Side-chain replacements in a minibinder against cystatin-A

The target is cystatin-A from Xenopus laevis, and the binder is a 64-residue miniprotein. All structures and binding outcomes here are computational estimates, and none has been measured.

Target sequence: MSEWSETEPATPDIQDMIDELKPELERLSGTSFDHLHAVSYRMKHGSDAHTYLIKAHAPPNEFIHISLSLHGSHREVAPPQTGKTEDDPLEPY

Starting design: QTLEEAYRRYLRAYDLFTFLALKRQRGELSPEKEPTYRRAQDYVYGNAPEMQAVRRRLKRAAAQ

Predicted structure:
């Protein structure tokens, strides 16, 4: 049975994932990010897909939430939620 | 480290490996990320010491 994990501090694996996603995140948001620093994440391992919710800091003061789903041999990235604060909880969207 | 934490770490590494493998296949993986790809590959499929520990813990849990 799959369930969402608690929010955990980001790991190097999570940072590497968002580094690779950065061009697509910029395209979807219409924004250019100098750097995205992974802050925290939640993960869910369902029977059909693995999904990550990731909080990233976009300096100087913006936080974004990222939703990445991995399904078989392909991935889906939702448009990032922008305008977040450090304290906004990671929720499925 | 608990069994659940070890398993989640394995899944993250597998997902990261899959990510980087697809980029590498398309010729889009930068040279600076090649070591990251290699580590992820070795972690998932190789004899990395921490992977042997994860396998032992998983075997122990399955036996109970």
């Amino acid at each position: 049975m799959s369930e969402w994990s608690e929010t955990e501090p980001a790991t190097p694996d999570i940072q590497d994932m968002i580094d690779e996603l950065k061009p697509e995140l910029e395209r979807l948001s219409g924004t250019s990010f100098d750097h995205l620093h992974a802050v925290s994440y939640r993960m869910k391992h369902g029977s059909d897909a693995h999904t990550y919710l990731i909080k990233a800091h976009a300096p100087p003061n913006e936080f974004i939430h990222i939703s990445l789903s991995l399904h078989g041999s392909h991935r889906e990235v939702a448009p990032p939620q922008t305008g977040k604060t450090e304290d906004d909880p990671l929720e499925p969207y | 480290q608990t069994l659940e934490e070890a398993y989640r770490r394995y899944l993250r590494a597998y997902d990261l490996f899959t990510f980087l493998a697809l980029k590498r296949q398309r010729g889009e993986l930068s040279p600076e990320k090649e070591p990251t790809y290699r580590r992820a590959q070795d972690y998932v499929y190789g004899n990395a010491p921490e992977m042997q520990a994860v396998r032992r813990r998983l075997k122990r849990a399955a036996a109970q």

The binder presents its first helix to a target helix and the neighbouring strands. Binder Arg8 pairs with target Glu8, and binder Leu11 rests on target His45. Binder Arg12 forms a salt bridge with target Asp13 and hydrogen bonds with Thr11 and Tyr41, while binder Asp15 hydrogen-bonds to target His50 and Tyr52. Further along, the binder's Leu16 and Phe19 cover target Met17, and its Leu20 and Lys23 meet target Glu20. From the second helix, Lys33 reaches the target's Asp16 and Asp19.

Each trial alters binder residues in the current lead, the best design so far, and is judged against it.

Trial 1. With Leu11→Lys, Arg12→Leu and Leu20→Arg, the design is predicted to bind more weakly. No reliable binding geometry emerges. Leucine cannot supply the hydrogen bonds or salt bridge of binder Arg12, and the other replacements put charges where leucines lay against the target. Any of these could contribute.

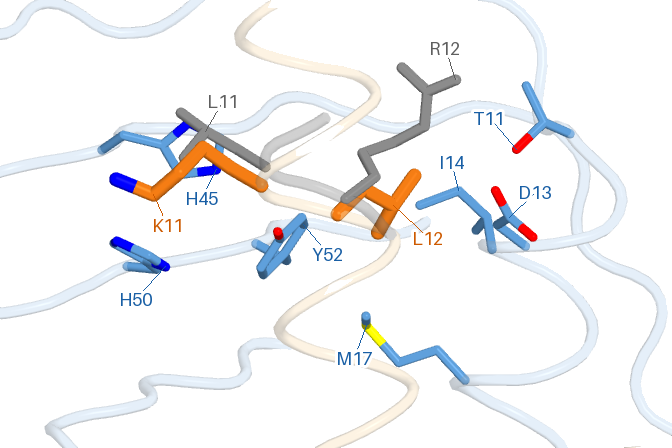
Arg12→Leu and Leu11→Lys near target Asp13, Ile14, His45 and Tyr52, with old side chains in gray, new ones in orange and target residues in blue. Each close-up shows one of several predicted models, with close polar atoms joined by dashes; a bond that most other predictions lack is treated as absent in the text.

Trial 2. Arg12→Lys and Leu20→Ala give a variant predicted to bind much more weakly. Its placement on the target is uncertain. Lysine keeps the charge but lacks arginine's flat guanidinium group, which can donate hydrogen bonds in several directions. Alanine also removes most of the side chain that lay against target Glu20.

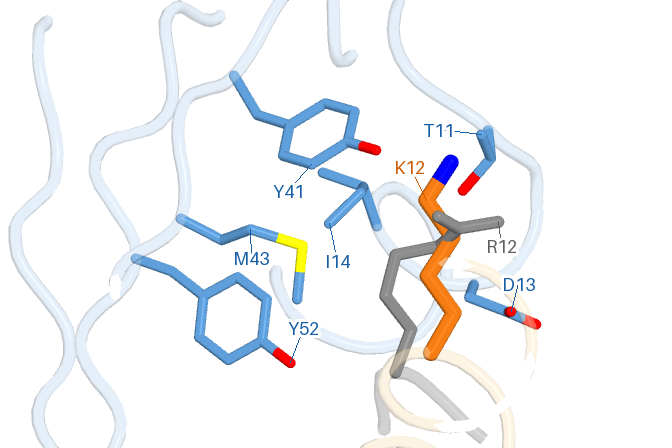
Arg12→Lys, overlaid on the lead's pose, with target Thr11, Asp13 and Tyr41.

Trial 3. Arg8→Tyr is combined with Arg12→Tyr, and predicted binding is much weaker. The model finds no dependable pose. Both arginines paired with acidic target residues, Glu8 and Asp13 respectively, and a neutral ring can form neither salt bridge.

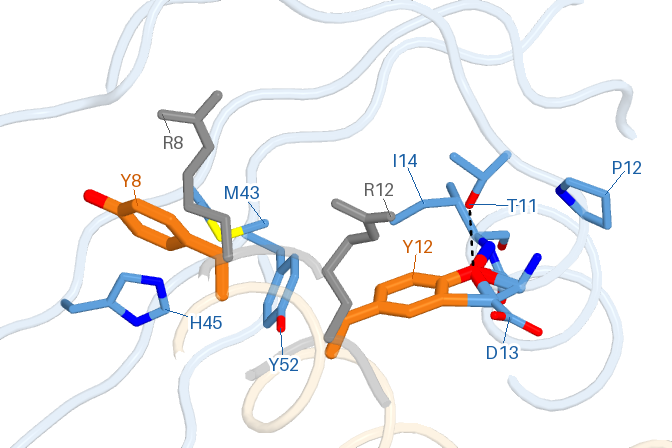
Arg12→Tyr and Arg8→Tyr beside target Asp13, Ile14, Met43 and Tyr52.

Trial 4. The variant carrying Leu16→Phe and Lys33→Ile is predicted to bind more weakly. With no trustworthy pose, the cause can only be inferred. Phenylalanine may fit poorly where leucine nestled among target Asp13, Asp16 and Met17, and isoleucine gives up the charge that engaged target Asp16 and Asp19.

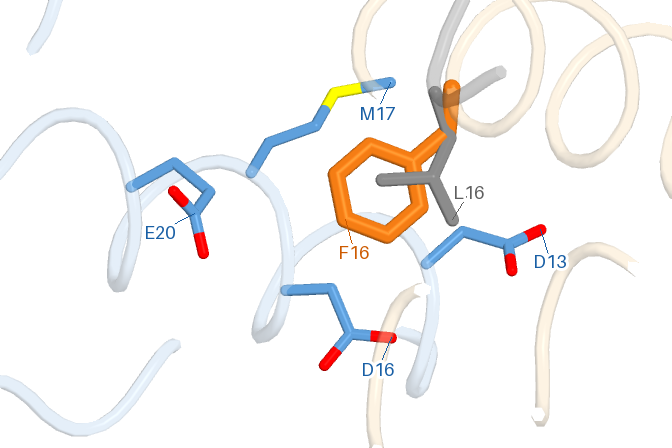
Leu16→Phe, overlaid on the lead's pose, with target Asp13, Asp16 and Met17.

Trial 5. Arg12→His and Lys33→Tyr together weaken predicted binding. The complex is again poorly defined. Histidine is shorter than arginine and mostly neutral, and tyrosine is uncharged, so the binder probably loses two positive groups that complemented the target's acidic helix.

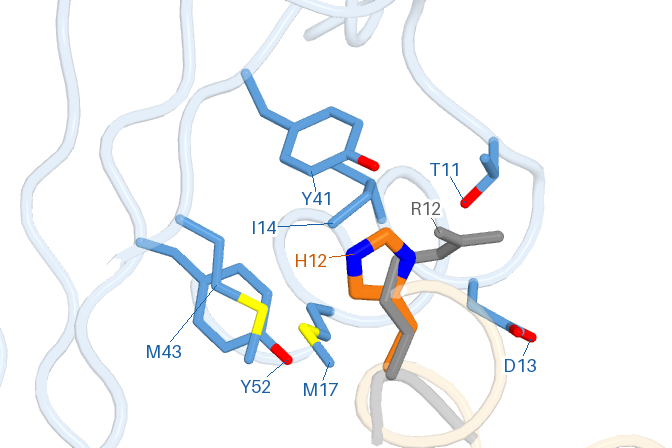
Arg12→His among target Thr11, Asp13, Tyr41 and Tyr52.

Trial 6. With Phe19→Met and Lys23→Tyr, the design is predicted to bind much more tightly. Binder Met19 keeps the ring's contacts with target Met17 and Leu21 but exchanges Arg75 for Leu68 and Leu70, suggesting that a flexible chain settles better into this hydrophobic patch. Binder Tyr23 gives up the salt bridge to target Glu20, yet lies against both Glu20 and Arg75 and hydrogen-bonds to the latter. Binder Lys33 now also touches target Glu20. The two replacements cannot be credited separately, and both pass into the current lead.

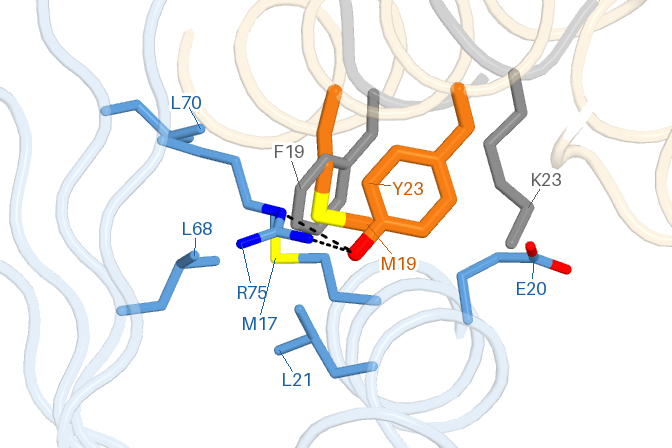
Phe19→Met and Lys23→Tyr with target Met17, Glu20, Leu21, Leu68, Leu70 and Arg75.

Trial 7. After Leu11→Met and Glu28→Tyr, the binder is predicted to bind much more weakly. Leucine in the current lead touches target Met43 and His45, whereas methionine retains only His45. Loop position 28 loses its faint contact with target Glu20. Meanwhile, binder Tyr7 reaches target Met1, and binder Arg26 is no longer near the like-charged target Arg75. These small, mixed changes do not explain so large a decline.

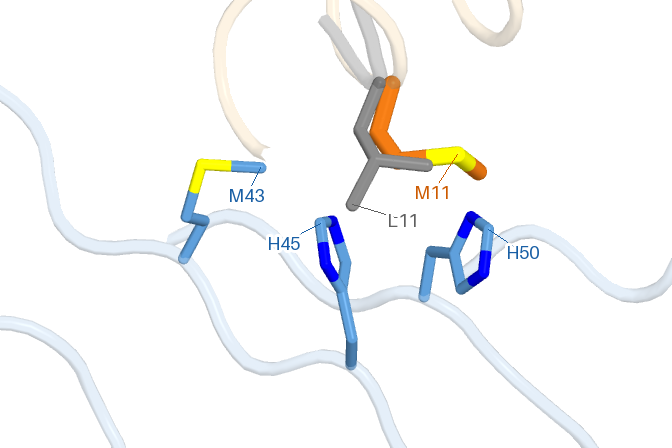
Leu11→Met beside target Met43, His45 and His50.

Trial 8. Arg8→Lys, Leu29→Phe and Lys33→Arg yield weaker predicted binding. The binder shifts on the target. Its Lys8 keeps the salt bridge to target Glu8 but loses Met43, and its Phe29 only grazes target Glu20, where leucine sat snugly. Binder Arg33 pairs with target Glu20 instead of Asp16 and Asp19. Conserving charge or hydrophobicity does not necessarily conserve contacts.

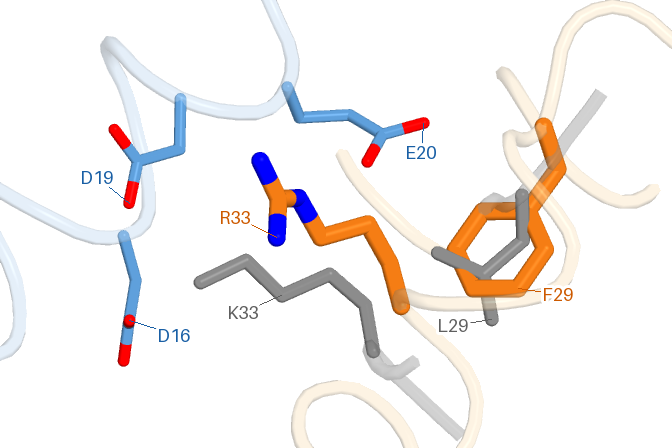
Lys33→Arg and Leu29→Phe near target Asp16, Asp19 and Glu20.

Trial 9. A design with Leu16→Tyr, Met19→Tyr and Leu29→Arg is predicted to bind much more weakly. It cannot be placed with confidence. The binder's Leu16 and Met19 both rested on target Met17, and two rigid, polar-tipped rings may suit that surface poorly. Arginine also replaces the leucine that lay against target Glu20.

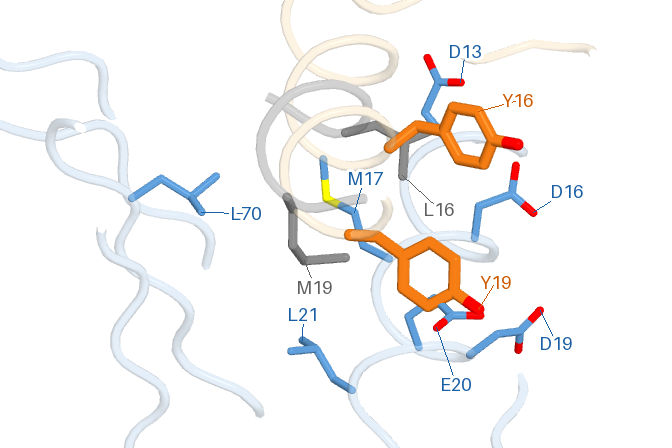
Met19→Tyr and Leu16→Tyr, overlaid on the lead's pose, with target Asp13, Met17, Leu21 and Leu70.

Trial 10. Arg8→Lys, Leu16→Met and Lys33→Glu sharply weaken predicted binding. The binder adopts another pose, in which none of the new side chains holds a stable target contact. In the former arrangement, binder Glu33 would face the target's Asp16, Asp19 and Glu20, so repulsion is a plausible contributor.

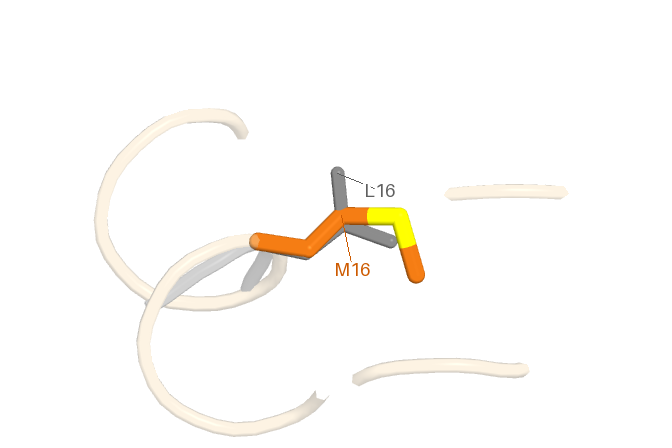
Leu16→Met, with the lead overlaid on the variant's pose and no target residue near enough to draw.

Trial 11. With Arg8→Phe, Asp15→Lys and Ser30→Tyr, the binder is predicted to bind more weakly. It docks differently, and none of these positions keeps a lasting contact. Gone are their salt bridge to target Glu8 and their hydrogen bonds to target His50, Tyr52 and Glu20. Lysine, a hydrogen-bond donor, cannot take over aspartate's role as an acceptor.

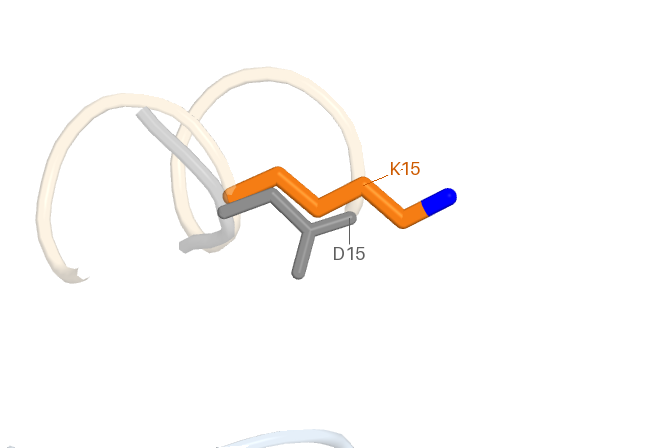
Asp15→Lys, with the lead overlaid on the variant's pose and no target residue within drawing range.

Trial 12. Predicted binding is weaker for the combination Arg8→Ser, Asp15→Asn and Leu29→Asn. The pose changes, leaving all three without persistent target contacts. Asparagine is close to aspartate in shape, so the target's His50 and Tyr52 may prefer a charged partner, although the other replacements could also be responsible.

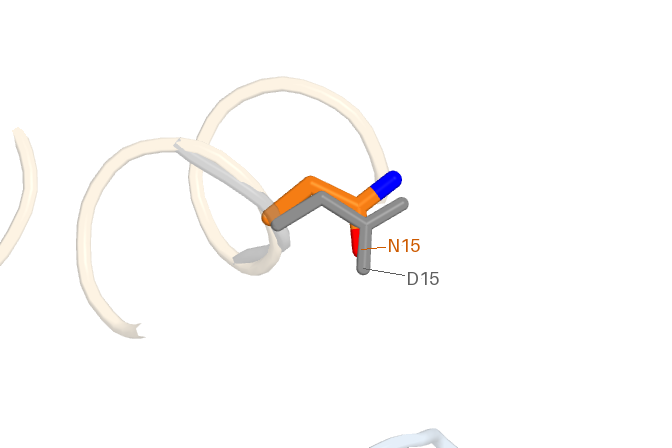
Asp15→Asn, with the lead overlaid on the variant's pose and no target residue close enough to show.

Trial 13. Asp15→Trp and Leu16→Tyr produce a design predicted to bind much more weakly. No convincing pose is found. Tryptophan lacks the carboxylate that engaged target His50 and Tyr52, and adjacent large rings probably crowd the middle of the interface.

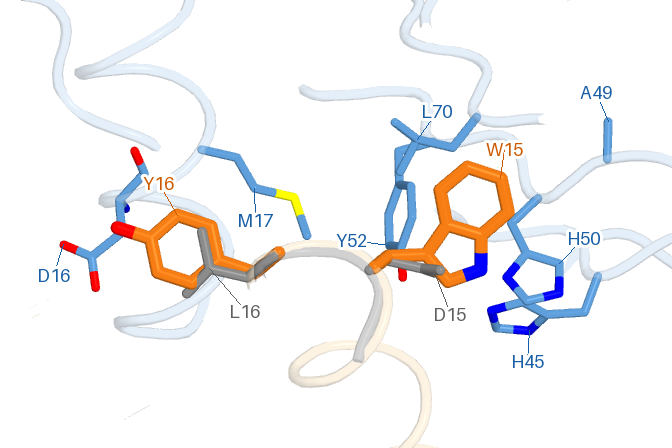
Asp15→Trp and Leu16→Tyr, overlaid on the lead's pose, with target Met17, His50, Tyr52 and Leu70.

Trial 14. When Ala13→Gly accompanies Leu20→Arg, predicted binding becomes much weaker. The docking is unreliable. Binder Ala13 only brushed target Asp13, but glycine tends to destabilize helices. Arginine might seem a natural partner for target Glu20, yet it may fit less well than leucine or be repelled by target Arg75.

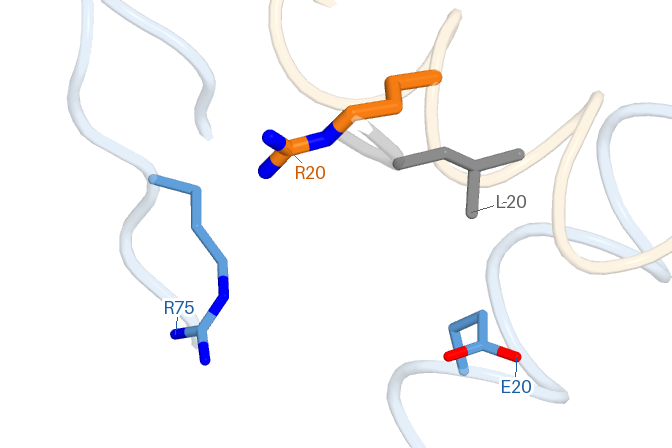
Leu20→Arg, overlaid on the lead's pose, with target Glu20 and Arg75.

Trial 15. The Arg9→Ile, Leu16→Asp and Tyr23→Asn variant is predicted to bind much more weakly. Its pose is unresolved. Binder Arg9 had only marginal contact with target Asp13. Aspartate at binder position 16 is a likelier problem, since it would place negative charge beside target Asp13 and Asp16. Asparagine also removes the ring that lay against target Glu20 and Arg75.

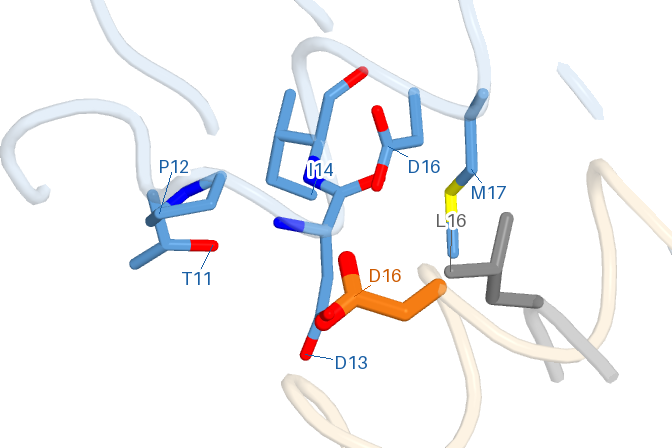
Leu16→Asp, overlaid on the lead's pose, with target Asp13, Asp16 and Met17.

Trial 16. Arg8→Lys with Asp15→Met leaves predicted binding much weaker. The model settles on no credible complex. Methionine might pack against target Leu70, but it cannot reproduce aspartate's hydrogen bonds to target His50 and Tyr52. Lysine may add to the loss.

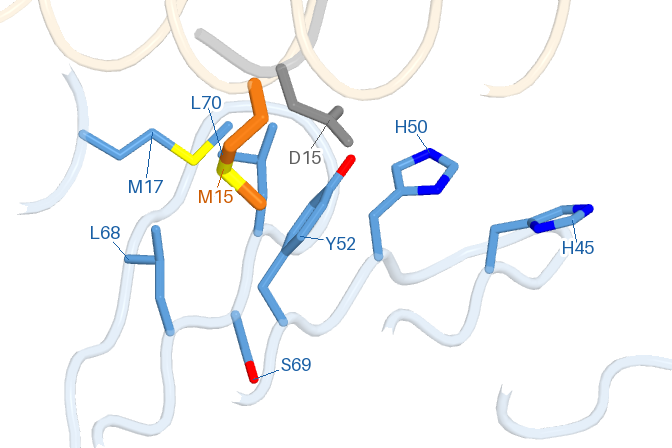
Asp15→Met near target His50, Tyr52, Leu68 and Leu70.

Trial 17. With Tyr23→Lys, Lys59→Glu and Ala61→Arg, the design is predicted to bind more tightly. The restored binder Lys23 trades tyrosine's contacts with target Arg75 for a salt bridge to target Glu20 and a hydrogen bond to its backbone. Binder Arg26 is no longer close to target Arg75, and binder Lys33 leaves target Glu20. Positions 59 and 61 make no stable target contact, though an indirect effect is possible. All three replacements enter the current lead. Because Tyr23 proves dispensable, Met19 becomes the likelier source of the gain in trial 6.

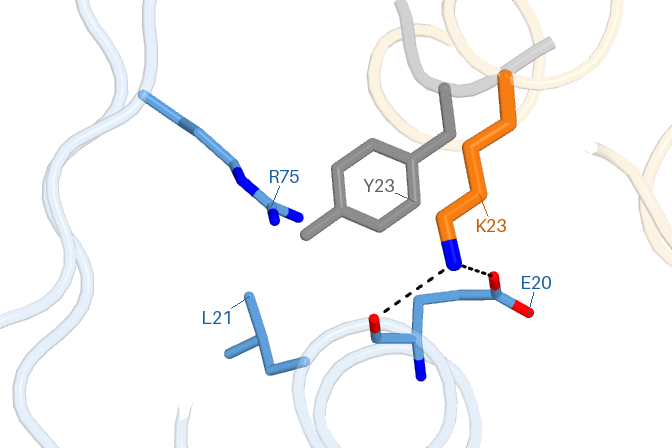
Tyr23→Lys with target Glu20, Leu21 and Arg75.

Trial 18. Arg8→Ala and Gln52→Glu leave predicted binding essentially unchanged. Alanine loses the salt bridge to target Glu8 and only skims Met43, while binder position 52 has no lasting contact in either form. Binder Arg12 also lets go of target Asp13, and binder Lys23 gains packing against target Glu20. Neither lost salt bridge appears essential here. The current lead is retained.

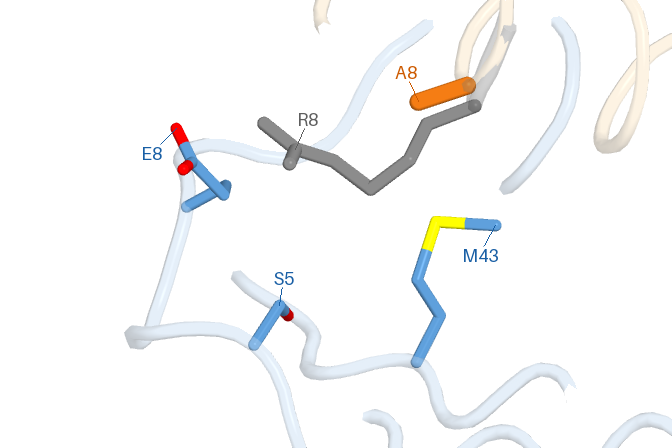
Arg8→Ala beside target Ser5, Glu8 and Met43.

Trial 19. Following Leu20→His, Leu22→Thr and Lys23→Asn, the design is predicted to bind more weakly. Binder His20 still rests on target Glu20, but Thr22 only brushes target Ser73 and Arg75, whereas leucine packed against Ser73. Binder Asn23 hydrogen-bonds to target Glu20 and Arg75 but forfeits the salt bridge. Binder Met19 gains packing and a backbone hydrogen bond with target Arg75, while binder Thr36 loses target Asp16. The new polar contacts apparently do not repay the losses.

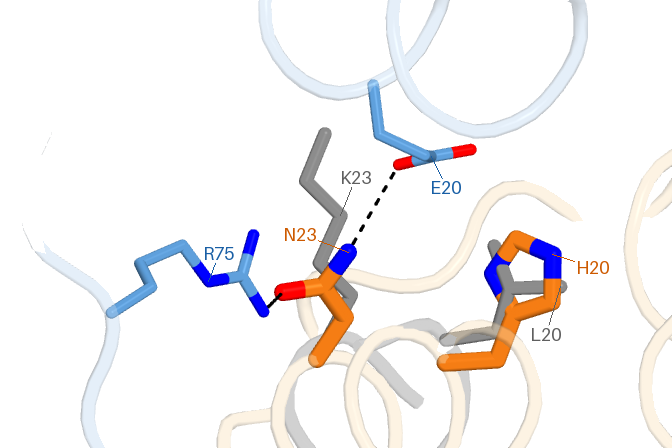
Lys23→Asn and Leu20→His with target Glu20 and Arg75.

The best design overall comes from trial 17. It differs from the start by Phe19→Met, Lys59→Glu and Ala61→Arg, has a confidently modelled interface, and is predicted to bind much more tightly than the starting design.

Final design: QTLEEAYRRYLRAYDLFTMLALKRQRGELSPEKEPTYRRAQDYVYGNAPEMQAVRRRLERRAAQ

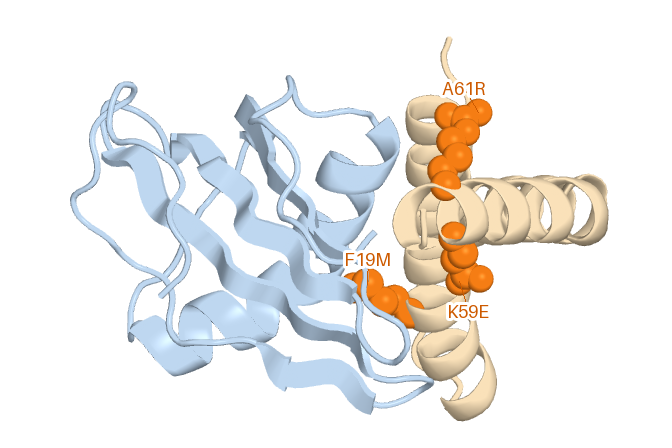
The final complex, with the target in pale blue, the binder in pale orange and side chains that differ from the start as orange spheres.

Every trial combines replacements, so preferences at single positions remain inferences. The predictions favor a binder whose first helix carries Arg12 to hydrogen-bond with target Thr11 and Tyr41, and Asp15 to engage target His50 and Tyr52. Every variant that replaces either has weaker predicted binding. Around them, the predictions favor medium-sized nonpolar side chains: Leu11 on target Met43 and His45, Leu16 on target Met17, Met19 on target Met17 and Leu21, Leu20 on target Glu20, and Leu22 on target Ser73.

Along the target's acidic helix, the favored partners are lysines, with binder Lys23 at target Glu20 and binder Lys33 at target Asp19. Binder Arg8 appears less important, since alanine is tolerated there in the one setting tried. The predictions argue against large rings at binder positions 15, 16 and 19, acidic side chains at 16 and 33, arginine at 20, and glycine within the binding helix.